Biochemist: The target is a protein-tyrosine-phosphatase from Spirochaetota: MYNVMFICTGNICRSPLAHAVMEQLVKEQGLEKSVSVDSSGTDAWHSGEMTDSRMRTTAARHGVKVHHRAQRLSAADFAKFNLLLVMDSQNYRNAVSLAKTPQERDKVKMFREFDPQGTGDVPDPWYGDMTDFETVWTMVDRTCRALLDEIKTRI

The starting design is an 84-residue minibinder: DELRALLRQALAESVEILRDQRRSFRRAERRAERIARRLARSRRSRRGRRRGLSDLRSLARHLRRMRRAIQRRQRKIQAIAALL

Predicted complex (target, then binder):
Amino acid sequence: MYNVMFICTGNICRSPLAHAVMEQLVKEQGLEKSVSVDSSGTDAWHSGEMTDSRMRTTAARHGVKVHHRAQRLSAADFAKFNLLLVMDSQNYRNAVSLAKTPQERDKVKMFREFDPQGTGDVPDPWYGDMTDFETVWTMVDRTCRALLDEIKTRI
Amino acid sequence: DELRALLRQALAESVEILRDQRRSFRRAERRAERIARRLARSRRSRRGRRRGLSDLRSLARHLRRMRRAIQRRQRKIQAIAALL
């Protein structure tokens, strides 16, 4: 089983979307027995809360159902997951601060390292308009498709 | 009439966003109050108290950012309404 975790700050917008998109791609490609997906946040601001309604609406327009309650990234996740994908550079710094060994730290990568259109942050859409949520959708869908292709070479 | 209809649609969408932002703010506010109450009633270890203060500081910064976004949304709504 290859285990992947997506990480943003609050786990209510960016990482739950990536989680849902990847989970759907895994199912579509018949990889449920080979790839497992979860998501978390570097902060506990929204722990226990359902994914932001605007993000859920945006995903649904694209045929993706998001049903995830926010949880906080824990030290135990470094043992459980093969790959920890963070949405922005601040998420990266916070996630690596929990890693106890170089091997654990090496599991943390920027999500958009897998983006065929270039690296960088996935912007936090919470503070913006619905067009900002669509921008996040586009980045996440594109990047998740390339990511699954890469994961398939590792399994 | 076409312009006015587009403005009404933009206004309705912006009002819904504001409602969602306000709900999220109120939830975060209640969480901050819970953390503060636990710290005030303290039976926590020194480590537990430090964690609680760190979480409260982080959440306070989050609340300030949310408040600023809500204020920007309110100004956007006022600007759209003025065009109607």
């Amino acid at each position: 089983m290859y285990n992947v975790m997506f990480i943003c700050t609050g786990n209510i917008c960016r990482s739950p979307l990536a989680h849902a998109v990847m989970e759907q791609l895994v199912k579509e490609q018949g990889l449920e027995k080979s790839v497992s997906v979860d998501s978390s946040g570097t902060d506990a601001w929204h722990s226990g809360e359902m994914t932001d309604s605007r993000m859920r609406t945006t995903a649904a327009r694209h045929g993706v159902k998001v049903h995830h309650r926010a949880q906080r990234l824990s030290a135990a996740d470094f043992a459980k997951f093969n790959l920890l994908l963070v949405m922005d550079s601040q998420n990266y710094r916070n996630a690596v601060s929990l890693a106890k060994t170089p091997q654990e730290r090496d599991k943390v990568k920027m999500f958009r390292e897998f983006d065929p259109q270039g690296t960088g942050d996935v912007p936090d859409p919470w503070y913006g308009d619905m067009t900002d949520f669509e921008t996040v959708w586009t980045m996440v869908d594109r990047t998740c498709r390339a990511l699954l292709d890469e994961i398939k070479t590792r399994i | 009439d076409e312009l006015r209809a587009l403005l009404r649609q933009a206004l309705a969408e912006s009002v819904e966003i504001l409602r969602d932002q306000r709900r999220s703010f109120r939830r975060a506010e209640r969480r901050a109050e819970r953390i503060a109450r636990r710290l005030a009633r303290s039976r926590r270890s020194r480590r537990g108290r430090r964690r609680g203060l760190s979480d409260l500081r982080s959440l306070a910064r989050h609340l300030r950012r949310m408040r600023r976004a809500i204020q920007r949304r309110q100004r956007k709504i006022q600007a759209i309404a003025a065009l109607l």

How does it sit?

Structural biologist: The structures and binding effects discussed here are all predicted, not measured. Two binder helices lie against a site made mostly of loops. On helix 1, Q21 and S24 rest against target W126, while R31 reaches target W45 and S47. On helix 2, L59 and H62 cover target W45, M66 meets target W126, and R65 and A69 meet target Y127. Salt bridges join binder D55 to target R72, and binder R73 and K76 to target D129.

Biochemist: Binder edits I17N, R51Q and L59F together: keep or toss?

Structural biologist: Keep; predicted binding improves. On helix 1, I17 only grazes the target, whereas N17 hydrogen-bonds to target R54 and the G128 backbone. On helix 2, Q51 removes a positive charge close to target R72, and the larger F59 covers target A44 as well as W45. Each could help, but their shares cannot be separated. This mutant becomes the reference, the design on which further edits are made.

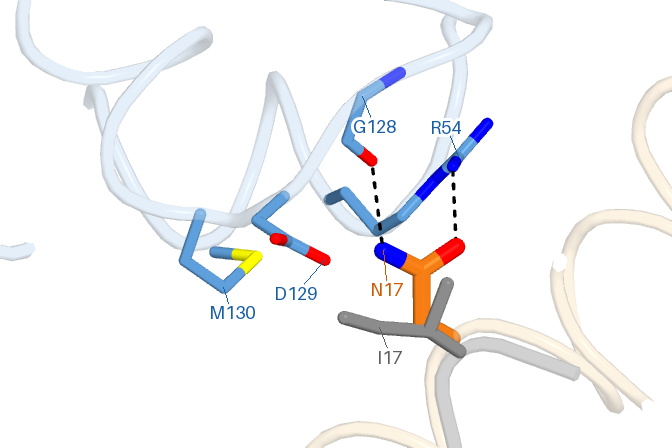
Binder edit I17N, with the old side chain gray, the new one orange, and target R54, G128, D129 and M130 blue. Throughout, dashed lines are the polar contacts of just the one model drawn; a bond that most other predictions lack is treated as absent in the text.

Biochemist: Give a verdict on A28G, F59R and H62Y together: tighter, looser or the same?

Structural biologist: Far looser, by prediction. In the reference, binder F59 and H62 both lie against target W45, with binder A28 just brushing it. The mutant has no reliable placement, so its contacts cannot tell us which edit is responsible.

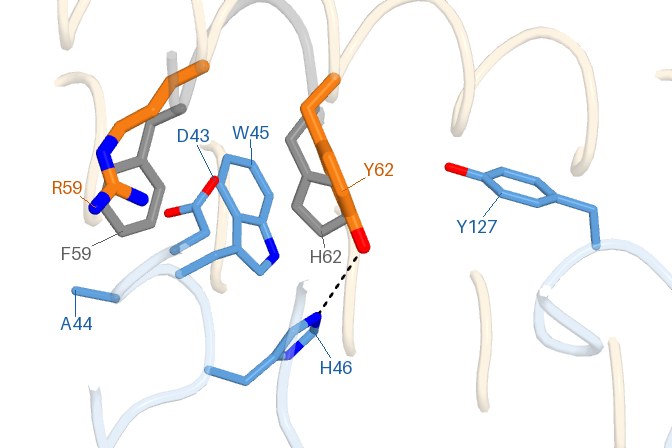
Binder edits H62Y and F59R, with target D43, A44, W45, H46 and Y127.

Biochemist: Is it true that Q21L would leave binding unaffected?

Structural biologist: No, binding is expected to drop. Leucine still touches target W126 but cannot make glutamine's hydrogen bond to its backbone. Nearby, binder N17 loses its bonds to target R54 and G128, so the cost may come from disturbing this stretch of helix 1.

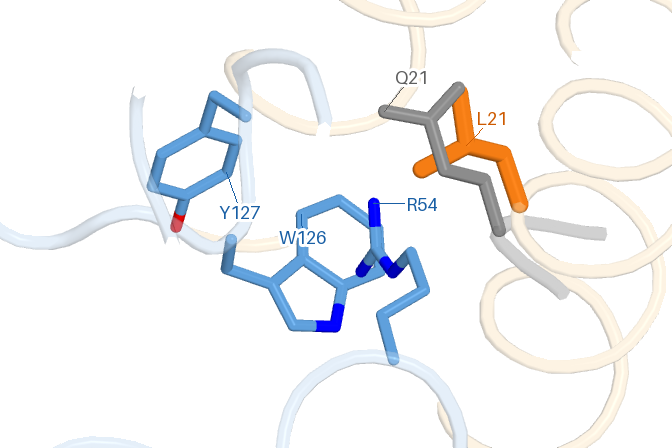
Binder edit Q21L, with target R54, W126 and Y127.

Biochemist: Sort H62K into a bin: stronger binder, weaker binder or no change.

Structural biologist: A much weaker binder, as modelled. Histidine lies against target W45 and hydrogen-bonds to target H46; with lysine, no convincing complex emerges. A flexible, charged chain probably cannot stand in for a polar ring here.

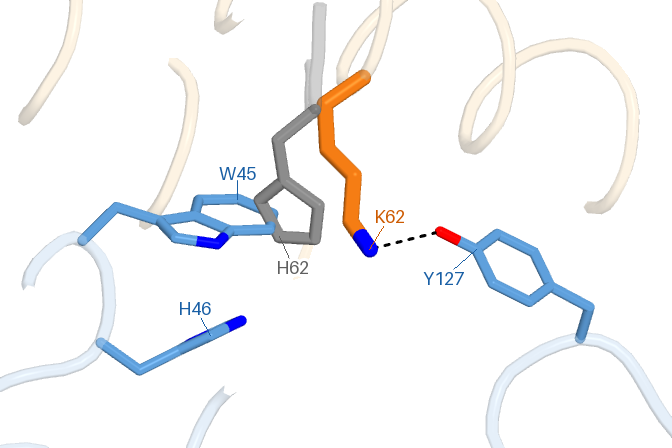
Binder edit H62K, with target W45, H46 and Y127.

Biochemist: Tell me whether the mutant with Q21E, R31T and F59V gains or loses affinity.

Structural biologist: It loses a great deal of predicted affinity. Binder E21 still touches target W126 but lacks the backbone bond. T31 trades arginine's bonds to the target A44 and S47 backbones for contact with W45, and the smaller V59 keeps target W45 but misses A44. Binder N17 also loses its hydrogen bonds. No single edit can be blamed.

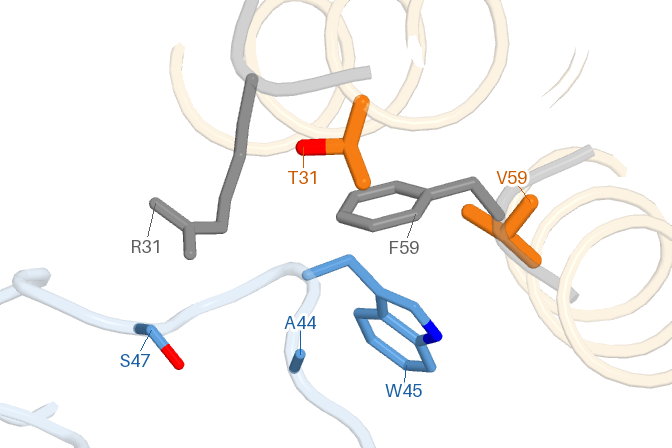
Binder edits R31T and F59V, with target A44, W45 and S47.

Biochemist: N17D: keep or toss?

Structural biologist: Toss; computed binding worsens. Aspartate looks a natural partner for target R54, yet it merely rests there, without asparagine's bonds to R54 and the G128 backbone. Its side chain has no hydrogen to donate, which may explain the lost backbone bond.

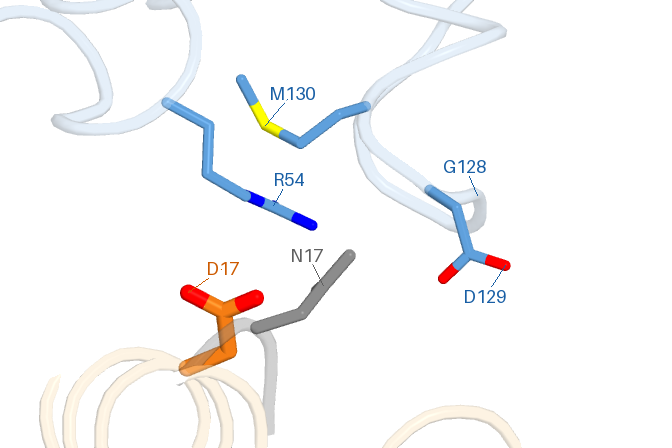
Binder edit N17D, with target R54, G128, D129 and M130.

Biochemist: Your verdict on S24T: tighter, looser or the same?

Structural biologist: Tighter in the prediction, making this the new reference. Both residues sit against target W126, and binder F59 actually loses touch with target A44. Threonine's extra methyl may fit the tryptophan more snugly, though the contacts alone don't explain the gain.

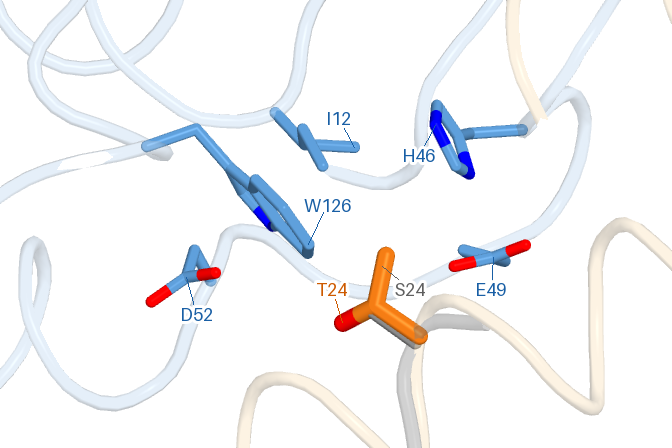
Binder edit S24T, with target I12, H46, E49, D52 and W126.

Biochemist: Would H62Q leave binding unaffected?

Structural biologist: No, predicted binding falls sharply. Glutamine still meets target W45 but bonds to target Y127 instead of H46, and binder S58 loses its bonds to target D43 and W45. That suggests the link to H46 helps seat this part of helix 2.

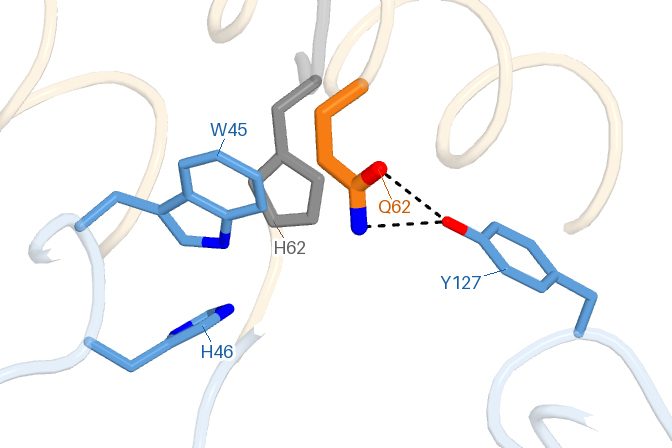
Binder edit H62Q, with target W45, H46 and Y127.

Biochemist: Which bin for Q21M: stronger, weaker or no change?

Structural biologist: Essentially no change in modelled binding, so the reference keeps glutamine. Methionine lies against target W126 without the backbone bond, which therefore seems dispensable. Unlike branched leucine, it leaves binder N17's bonds intact, perhaps because it adapts better to the space.

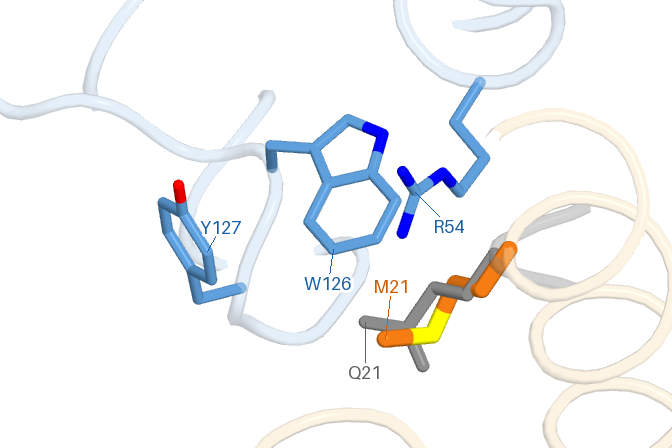
Binder edit Q21M, with target R54, W126 and Y127.

Biochemist: Does D20V gain or lose affinity?

Structural biologist: It gains predicted affinity and becomes the reference. This helix 1 position gives up a hydrogen bond to target S53 but stays against target R54. Valine may suit the hydrocarbon stretch of that arginine, and it sheds water more cheaply than aspartate.

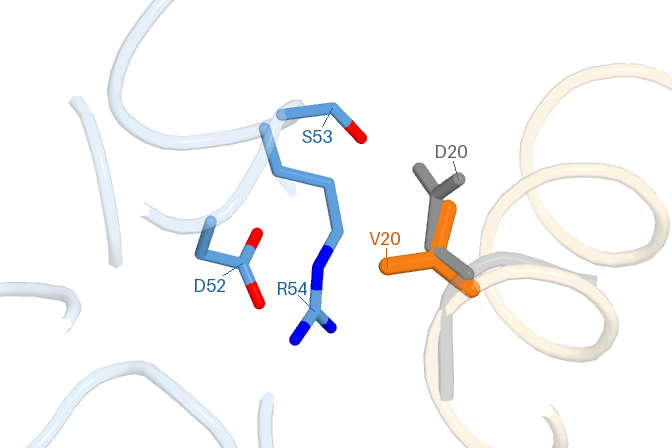
Binder edit D20V, with target D52, S53 and R54.

Biochemist: H62Y on its own: keep or toss?

Structural biologist: Either; computed binding is about the same, and histidine stays. Tyrosine likewise rests on target W45 and bonds to target H46, apparently filling the same role. Binder R31 and I35 gain contact with target W45, while binder S58 loses its bond there. The earlier collapse with A28G and F59R thus probably wasn't due to tyrosine alone.

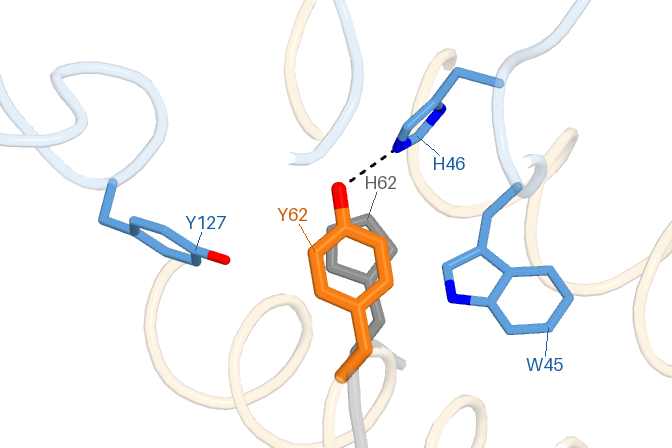
Binder edit H62Y, with target W45, H46 and Y127.

Biochemist: A verdict on R31A: tighter, looser or the same?

Structural biologist: About the same, by prediction, so the reference stands. Arginine touches target S47 and bonds to its backbone, whereas alanine only skims target W45. Those arginine contacts seem to add little.

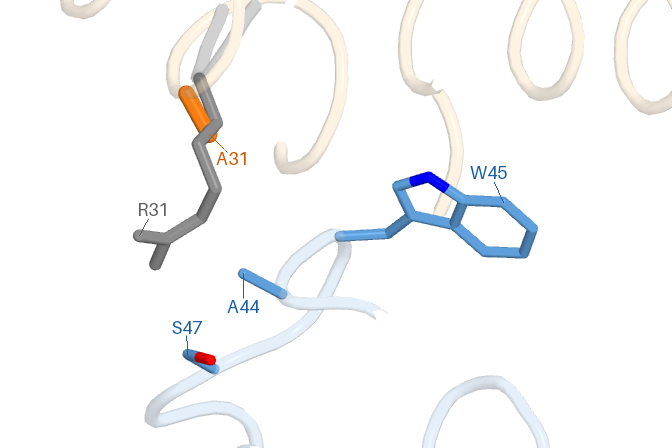
Binder edit R31A, with target A44, W45 and S47.

Biochemist: Is it true that A28T would leave binding unaffected?

Structural biologist: Yes, essentially unaffected as modelled, and alanine stays. Either side chain only brushes target W45 and H46 from helix 1, so threonine finds no new partner.

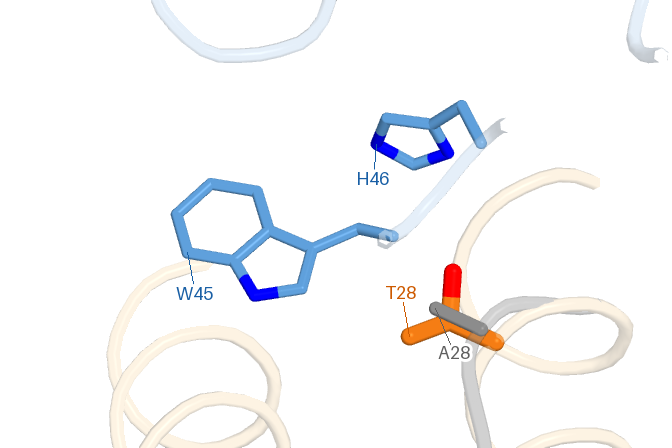
Binder edit A28T, with target W45 and H46.

Biochemist: Sort S42G: stronger, weaker or no change?

Structural biologist: Weaker, the prediction says. Neither residue at this binder loop position holds a contact with the target, yet the binder shifts: its N17 leaves target R54 for D129, and its E13 leaves target M130. Glycine might loosen the loop between the helices, but no direct contact explains the result.

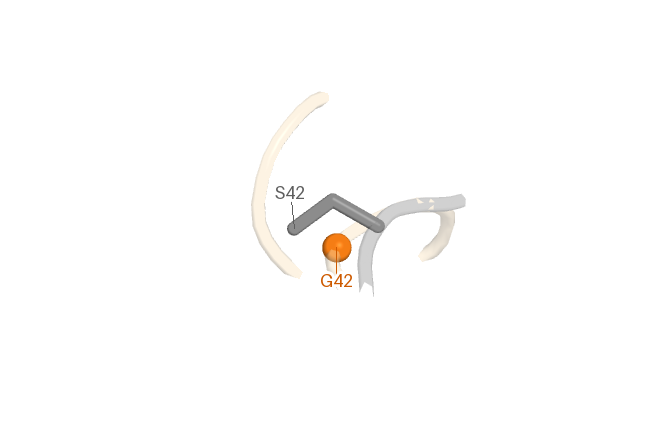
Binder edit S42G, with the old binder laid onto the new pose and no target residue close enough to draw.

Biochemist: Tell me whether combining Q21N, R31A and H62F gains or loses affinity.

Structural biologist: It loses heavily in predicted affinity. No dependable arrangement emerges to compare with the reference's bonds to target W126, S47 and H46. Since R31A alone is tolerated, suspicion falls on the shorter N21 or on F62, whose ring lacks a polar group for target H46, but neither is isolated.

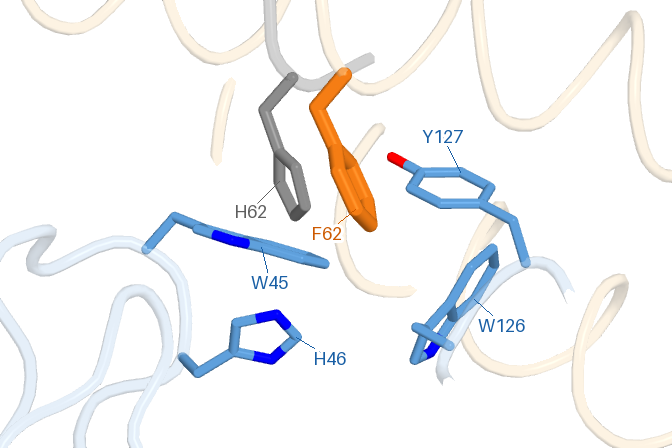
Binder edit H62F, with target W45, H46, W126 and Y127.

Biochemist: Q51F, M66L and A69H together: keep or toss?

Structural biologist: Toss; modelled binding is far worse. On helix 2, position 51 still hardly reaches target R72, L66 touches target Y127 as well as W126, and H69 stays against Y127. The binder shifts, however, with its N17 again moving from target R54 to D129. Branching at 66 or bulk at 69 might displace it, though the effects are entangled.

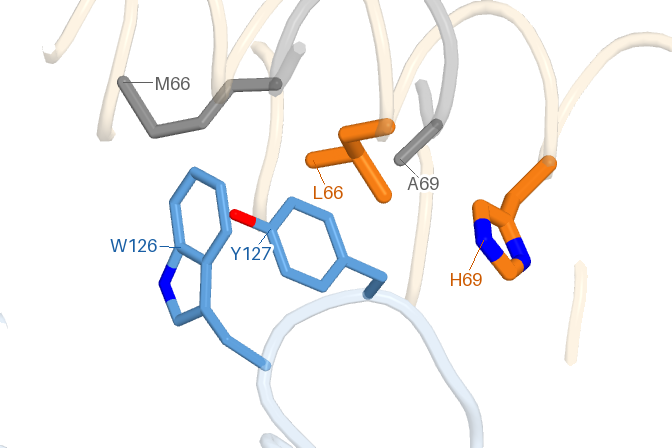
Binder edits M66L and A69H, with target W126 and Y127.

Biochemist: Which design comes out best overall?

Structural biologist: The reference carrying I17N, D20V, S24T, R51Q and L59F. Its interface is confidently modelled, and its predicted binding is far better than the starting design's.

Its sequence is: DELRALLRQALAESVENLRVQRRTFRRAERRAERIARRLARSRRSRRGRRQGLSDLRSFARHLRRMRRAIQRRQRKIQAIAALL

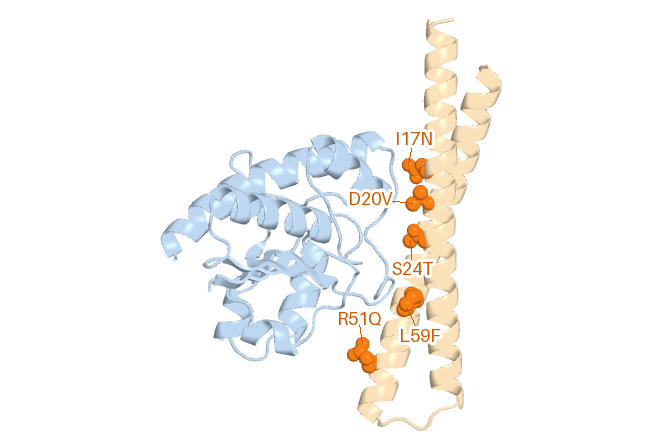
The whole final complex, with the target pale blue, the binder pale orange and side chains that differ from the start as orange spheres.

Biochemist: What does this target want from a binder?

Structural biologist: The predictions favor two helices covering target W45, W126 and Y127. At binder position 62, they favor a ring that can also hydrogen-bond to target H46, either histidine or tyrosine. Along helix 1, they favor asparagine at 17 bridging target R54 and G128, valine at 20 against R54, and threonine at 24 with glutamine or methionine at 21 against target W126. Binder F59 covers target W45, though its benefit is never isolated. The salt bridges from binder D55, R73 and K76 persist but are untested, while positions 28 and 31 allow some variation.

The predictions disfavor lysine or glutamine at binder position 62, aspartate at 17, leucine at 21 and glycine at loop position 42. Several designs with weaker predicted binding lose the bond from binder N17 to target R54, so it is worth checking even after a distant edit.